# Designing a minibinder against sex-regulated protein janus-B

The target was sex-regulated protein janus-B from the repleta group.

Target sequence: MKYPQVILPLRNTLNRYCLRNYATTKRTVQNLKNYPQVKLGDGKLLYLLISIYMHGETLFSRTVVQGGRAKKHPYLYAEIREELEELGLCSKVLGGGMMNINAKSQEMTIDGKCNTFGRADHHLTKEILLGTPEYKNFKITVGK

Starting minibinder: QEISDEELLERIREKFRELGFNFEAFYKELGGSAKKIVNAYRVLKKNPSKQEKVHRKNRSFFILFLILQ

Predicted structure:
């Protein structure tokens, strides 16, 4: 069995093994299911493609698209990771990039990369976005 | 009256896609066995009293069941 990369400090009331009880598992699955698959704004933003999962349960990972106006991708991730840890969730960044979203014209471009986390699979990101009600009708262009 | 294994599997696959889970990775890890997935789901749905035992012995199937609720 492969342990998650993050192990909570011992002074917490429960360690990672203790968080696998019946009630905690039910709550954590709900948190995983309810986390926004796509969280974006309007205009120019950084984005990350992130795999999220319950600690030790990588077979049940969700791929989420999370964007923001942070100055650099690691700062954006720090905010997202903190939120995920409060929900009992692990994550792995799959890559990053840039978006330019025009909600009025229903157009966006997806390109670029993150120096820290590498280039996200922008075609996968486009596929995810086109599967959502908010972006289904957008013209989405994947650049370099 | 009871839906087929194939129809139930497709409903499970659709639910995973809607939620953004990677169904194909899960399916491959179980050896590509629709029967194992469908049978686990049906047992847990039919026998709520078995959920805590399955959590202890077959955690992946318990998580599968919770995702599908």
């Amino acid at each position: 069995m492969k342990y998650p990369q993050v192990i909570l400090p011992l002074r917490n009331t429960l360690n990672r093994y203790c968080l696998r009880n019946y009630a905690t598992t039910k709550r954590t699955v709900q948190n995983l299911k309810n986390y926004p698959q796509v969280k974006l704004g309007d205009g120019k933003l950084l984005y990350l493609l992130i795999s999220i999962y319950m600690h030790g349960e990588t077979l049940f990972s969700r791929t989420v698209v999370q964007g923001g106006r942070a100055k650099k991708h690691p700062y954006l991730y720090a905010e997202i990771r903190e939120e995920l840890e409060e929900l009992g969730l692990c994550s792995k960044v799959l890559g990053g990039g840039m978006m330019n979203i025009n909600a009025k014209s229903q157009e966006m471009t997806i390109d670029g990369k993150c120096n820290t986390f590498g280039r996200a699979d922008h075609h996968l990101t486009k596929e995810i976005l086109l599967g959502t009600p908010e972006y289904k009708n957008f013209k989405i262009t994947v650049g370099k | 009256q009871e839906i087929s294994d194939e129809e139930l599997l497709e409903r499970i696959r659709e639910k995973f896609r809607e939620l953004g889970f990677n169904f194909e990775a899960f399916y491959k890890e179980l050896g590509g066995s629709a029967k194992k997935i469908v049978n686990a789901y049906r047992v847990l749905k039919k026998n709520p009293s078995k959920q805590e035992k399955v959590h202890r012995k077959n955690r992946s199937f318990f998580i599968l069941f919770l995702i599908l609720q």

All structures and binding effects described here were computed from modelled interfaces, and none was measured.

## The binder's first loop and the target's helix

The first variant, L19N+H55Y, was predicted to be severely damaging. In the starting design, binder Leu19 made a backbone hydrogen bond to target Arg62, while binder His55 lay against target Asn21, Tyr22 and Thr25 and hydrogen-bonded to Thr25 and the Arg20 backbone. The variant could not be placed reliably on the target, so the starting design remained the template, the design on which further mutations were made.

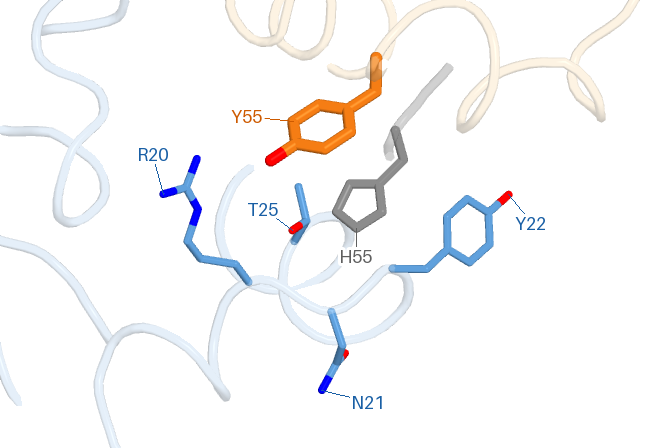
H55Y, laid onto the template's pose, near target Arg20, Asn21, Tyr22 and Thr25, with the old side chain gray, the new one orange and target residues blue. In every panel, a dashed line is a polar contact in that particular model; the text goes by what most predictions agree on, which may be fewer bonds.

With G20Q+F26Y, predicted binding was weaker. Binder Gly20 had made a main-chain hydrogen bond with target Thr63; glutamine lost it and leaned on target Gln37 instead. Binder Tyr26 still met target Phe60, but binder Phe21 lost touch with target Lys33. Glycine can adopt backbone angles that other residues resist, which may matter in this loop.

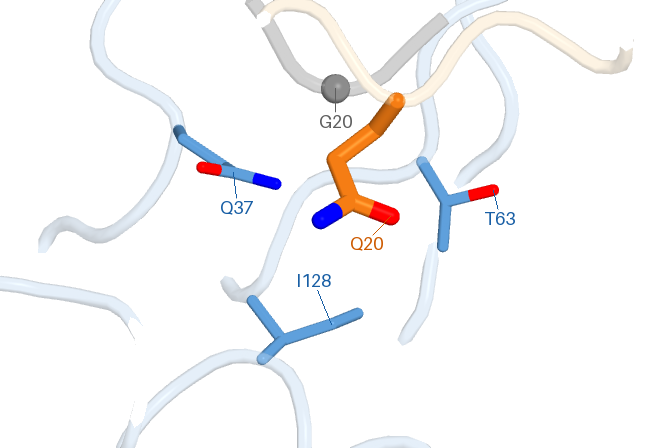
G20Q with target Gln37 and Thr63.

G20S+E29F+E52Y was also expected to reduce affinity. Binder Ser20 traded the bond with target Thr63 for one to Gln37, and binder Phe29 stayed on target Leu59. Binder Tyr52 reached beyond target Tyr22 to Cys18 and Leu19, without rescuing the variant. That even a small serine lost the Thr63 bond suggested that the loop needed glycine itself.

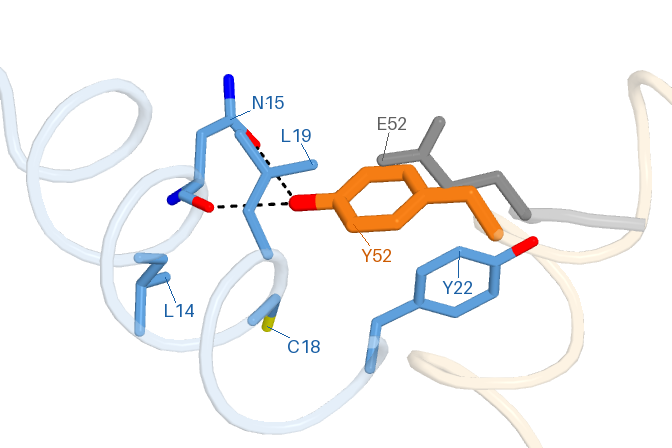
E52Y with target Cys18, Leu19 and Tyr22.

## The binder's last helix and the surface around target Phe60

L19I+S60D+F62P was predicted to impair binding. Binder Ile19 preserved the backbone bond to target Arg62, but binder Asp60 brought a negative charge close to target Glu57. Binder Phe62 had covered target Tyr22, Thr25 and Lys26, whereas proline only grazed Tyr22. Charge repulsion, lost packing and a proline within a helix were all plausible costs.

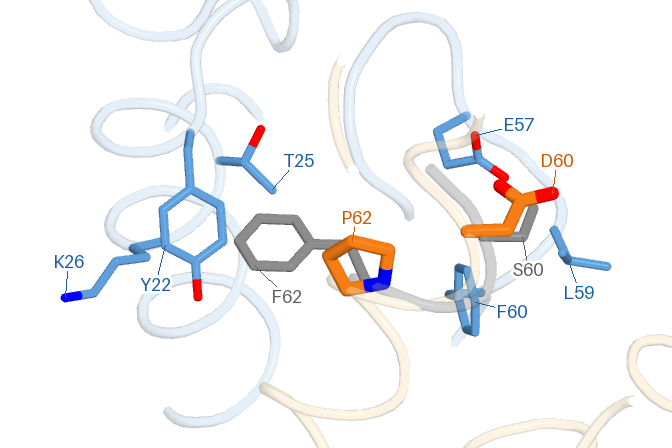
S60D and F62P with target Tyr22, Thr25, Lys26, Glu57 and Phe60.

Predicted binding was far weaker for E52S+I67F. In the template, binder Glu52 rested on target Tyr22, and binder Ile67 sat against target Phe60 with its backbone hydrogen-bonded to Lys33. A phenyl ring may have been too bulky there, but no dependable model of the complex emerged to distinguish the two mutations.

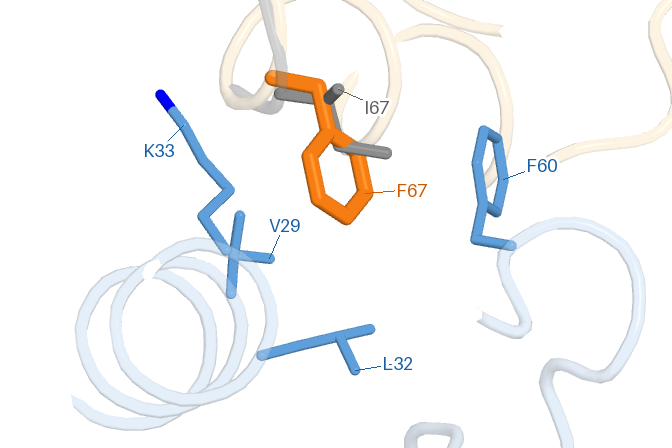
I67F with target Val29, Leu32, Lys33 and Phe60.

F21Y+E29L+R59Y was predicted to weaken binding sharply. Binder Phe21 had nestled among target Leu32, Lys33, Phe60, Ser61 and Arg62, and tyrosine gave up the Lys33 contact. Binder Leu29 remained on target Leu59. Binder Tyr59 lost the arginine's salt bridge to target Glu57 and hydrogen bond to Thr25, while binder Ser60 came off target Phe60. Both the lost polar bonds and a hydroxyl added among hydrophobic residues could have contributed.

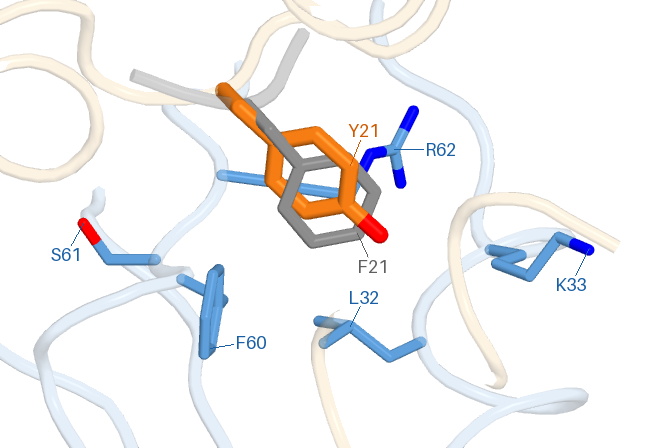
F21Y with target Leu32, Lys33, Phe60, Ser61 and Arg62.

For E52A+F62I+I67P, a large loss of affinity was expected. The model gave no credible placement of the binder. The mutations shrank both binder positions 52 and 62, which had rested on target Tyr22, and put a proline into the binder's last helix beside target Phe60, so there were several likely causes.

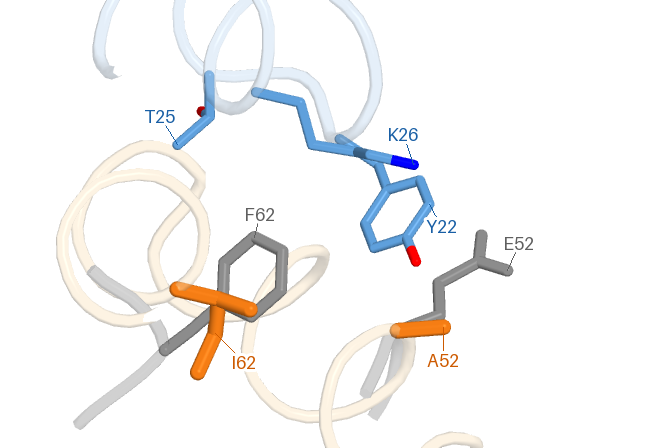
F62I and E52A, laid onto the template's pose, near target Tyr22, Thr25 and Lys26.

E18W+I67V was predicted to be damaging. Binder Trp18 only skimmed target Gln37, as the glutamate had. Binder Val67 kept the backbone bond to target Lys33 but no longer reached Phe60. Valine is one carbon short of isoleucine, and that lost hydrophobic contact was the likelier explanation.

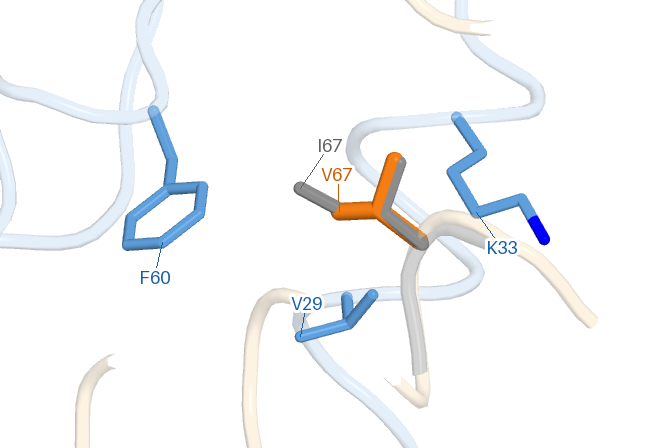
I67V with target Val29, Lys33 and Phe60.

## Along the target's helix, from Arg20 to Lys33

L19G+H55Y+I67L was expected to lower affinity. Binder Gly19 still bonded to target Arg62, and binder Leu67 touched target Val29, Lys33 and Phe60 but lost its backbone bond to Lys33. Binder Tyr55 lay on target Tyr22 and Thr25 without the histidine's hydrogen bonds. The whole binder shifted, and its Arg59 and Leu66 also lost hydrogen bonds, so the cost could not be traced to one position.

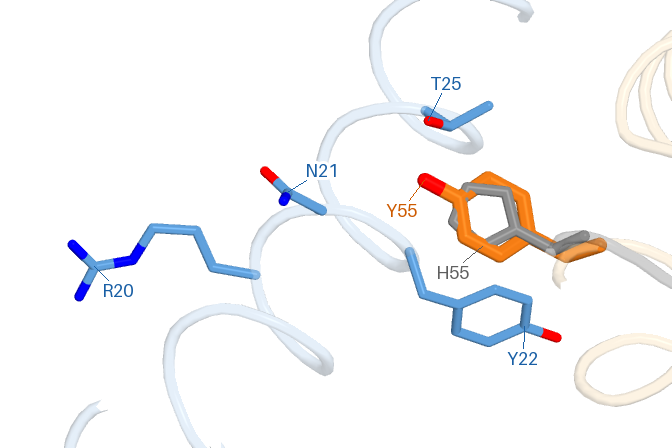
H55Y with target Arg20, Asn21, Tyr22 and Thr25.

E29S+H55F+L66E was predicted to improve binding. Binder Leu66 had packed along target Thr25, Lys26 and Val29; glutamate kept the Lys26 and Val29 contacts while adding a salt bridge to Lys26 and hydrogen bonds to Gln30. This stretch of target helix offers polar side chains beside a hydrophobic one, which probably suited a long acidic residue.

Binder Phe55 covered target Asn21, Tyr22 and Thr25 without hydrogen bonds, and binder Ser29 stayed on target Leu59. Binder Gln51 switched its hydrogen bond from target Tyr22 to Lys26, and binder Gln69 gained a backbone bond to target Lys33. This variant became the template, with the credit undivided among its mutations.

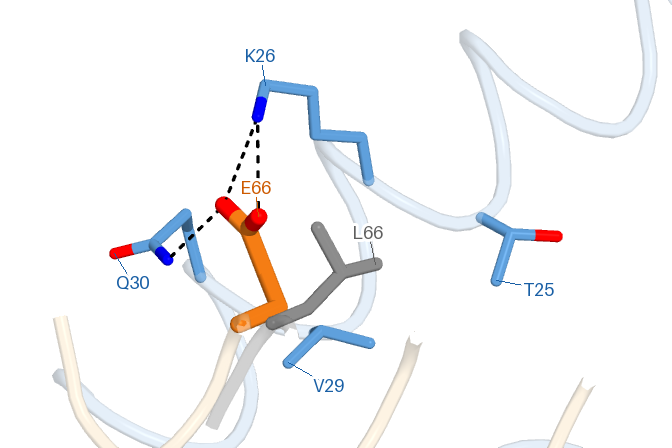
L66E with target Thr25, Lys26, Val29 and Gln30.

On this new template, F21Q+E66D was predicted to be highly damaging. The complex could not be modelled with confidence. Glutamine removed the binder ring that had sat between target Leu32 and Phe60, and the shorter aspartate may have struggled to reach target Lys26 and Gln30.

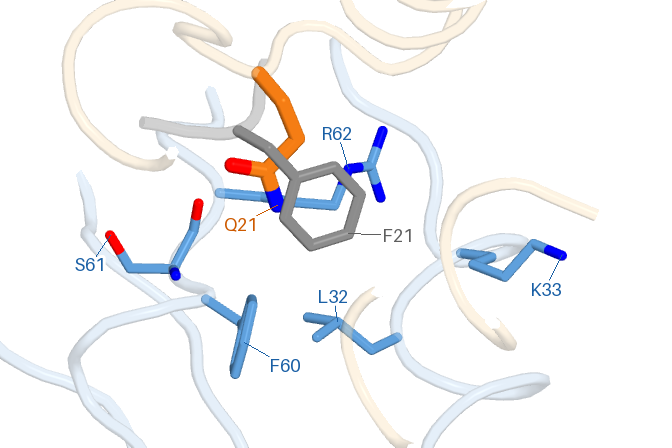
F21Q with target Leu32, Lys33, Phe60, Ser61 and Arg62.

F62M+Q69W gave much weaker predicted binding. Binder Met62 still met target Tyr22 and Thr25 but not Lys26, and binder Trp69 merely brushed target Lys33, losing the backbone bond. Binder Phe16 also left target Phe60. A flexible methionine may cover this helical surface less well than a flat ring, although the tryptophan could share the blame.

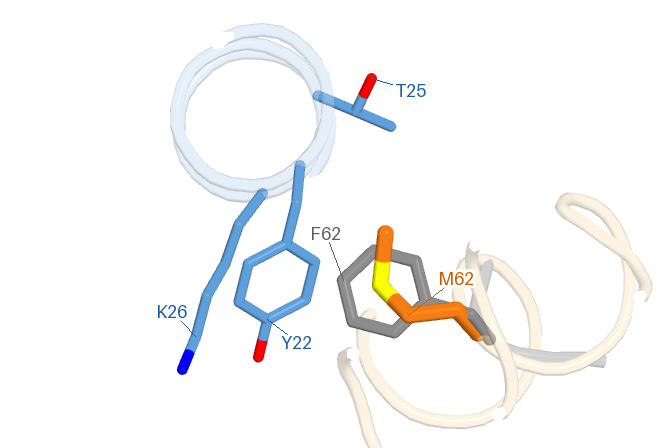
F62M with target Tyr22, Thr25 and Lys26.

## The target's Thr58–Ser61 loop and its surroundings

N22P+S33N+F55Y was predicted to weaken binding. Binder Asn22 had made a main-chain hydrogen bond with target Ser61, which was lost with proline, a residue that has no backbone amide hydrogen to donate. Binder position 33 stayed clear of the target, and binder Tyr55 touched target Asn21, Tyr22 and Thr25 as phenylalanine had. The broken backbone pairing was the most apparent cost.

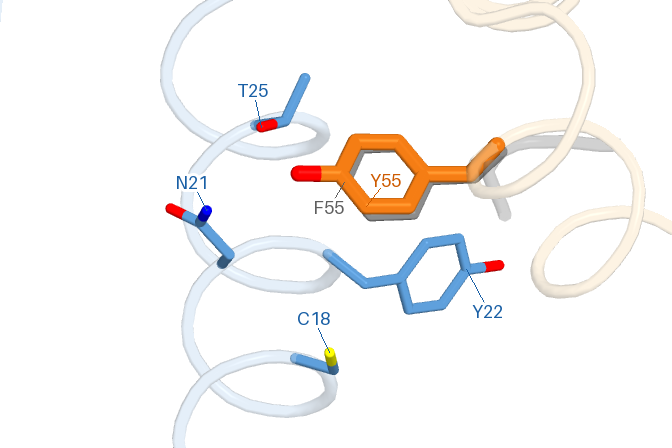
F55Y with target Asn21, Tyr22 and Thr25.

N22G+A25R was expected to enhance affinity. Binder Gly22 preserved the main-chain bond with target Ser61. Binder Ala25 had hardly reached target Leu59, whereas arginine lay against target Thr58 and hydrogen-bonded to both its side chain and its backbone. A long hydrogen-bond donor suits the exposed oxygens of a loop and probably explained the gain, though the glycine may have helped. Both mutations were carried into the template.

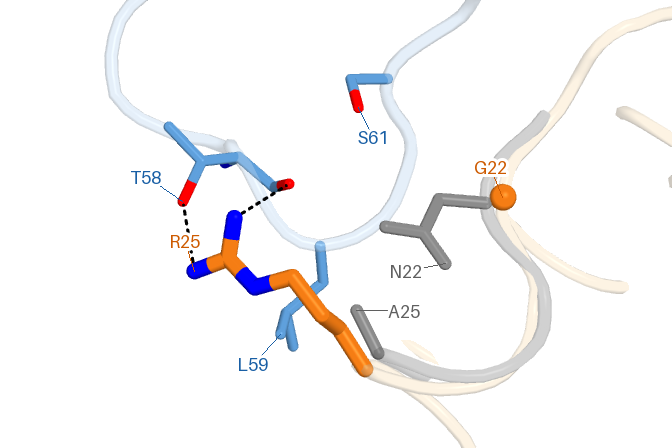
N22G and A25R with target Thr58, Leu59 and Ser61.

F61L+L64M+F65Y was predicted to be advantageous. Binder positions 61 and 65 made no lasting contact with the target before or after, and binder Met64 only grazed target Phe60, as leucine had. Elsewhere, binder Arg25 gained packing on target Leu59, and binder Ile63 on target Thr25. The mutated residues' own contacts did not explain the gain, which may have come from how the helix settled. This variant became the template.

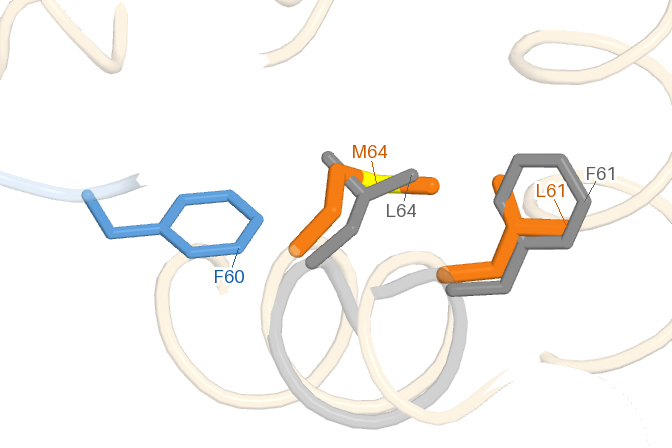
L64M and F61L with target Phe60.

F62K+L68V was predicted to impair binding severely. Binder Lys62 held none of the phenylalanine's contacts with target Tyr22, Thr25 and Lys26, and binder Val68 lost a marginal contact with target Lys33. Binder Gln51 also lost its hydrogen bond to target Lys26. Replacing an aromatic ring with a positive charge beside a target lysine was the probable cause, and the template was kept.

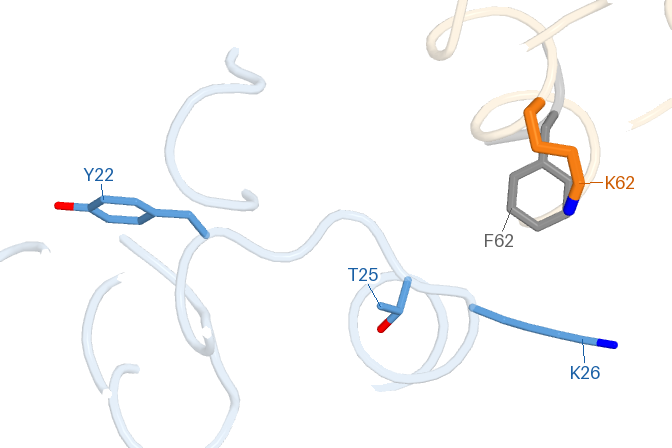
F62K with target Tyr22, Thr25 and Lys26.

## The complex as a whole

The best design combined E29S+H55F+L66E, N22G+A25R and F61L+L64M+F65Y. Its predicted binding was far stronger than that of the starting design, and its interface was modelled with confidence.

Final minibinder: QEISDEELLERIREKFRELGFGFERFYKSLGGSAKKIVNAYRVLKKNPSKQEKVFRKNRSLFIMYEILQ

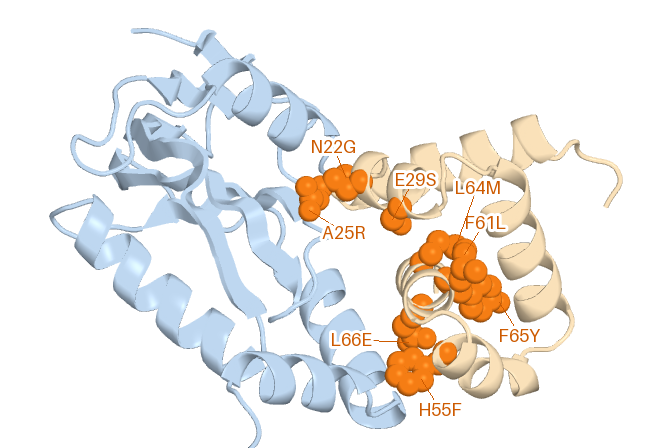
The whole final complex, with the target pale blue, the binder pale orange and the side chains that differ from the start as orange spheres.

## What janus-B wants from a binder

Every variant combined mutations, so preferences at single positions remain inferences. The predictions favored a hydrophobic cluster around target Phe60, supplied by binder Phe16, Phe21, Phe26, Ile63 and Ile67. Beside it, binder residues 19, 20 and 22 made backbone hydrogen bonds to target Arg62, Thr63 and Ser61, respectively. Glycine was favored at binder positions 20 and 22, with a long donor, Arg25, reaching target Thr58.

On the target's helix, the predictions favored flat, nonpolar rings over Tyr22 and Thr25, provided by binder Phe55 and Phe62. Further along, they favored a long acidic side chain, binder Glu66, to pair with target Lys26 and Gln30.

They argued against replacing binder Gly20, Phe21, Phe62 or Ile67, since every variant that did so had weaker predicted binding. The same held for tyrosine at binder position 55 and for proline in the binder's first loop or last helix. The predictions also counseled against placing an acid near target Glu57 or a positive charge near target Lys26.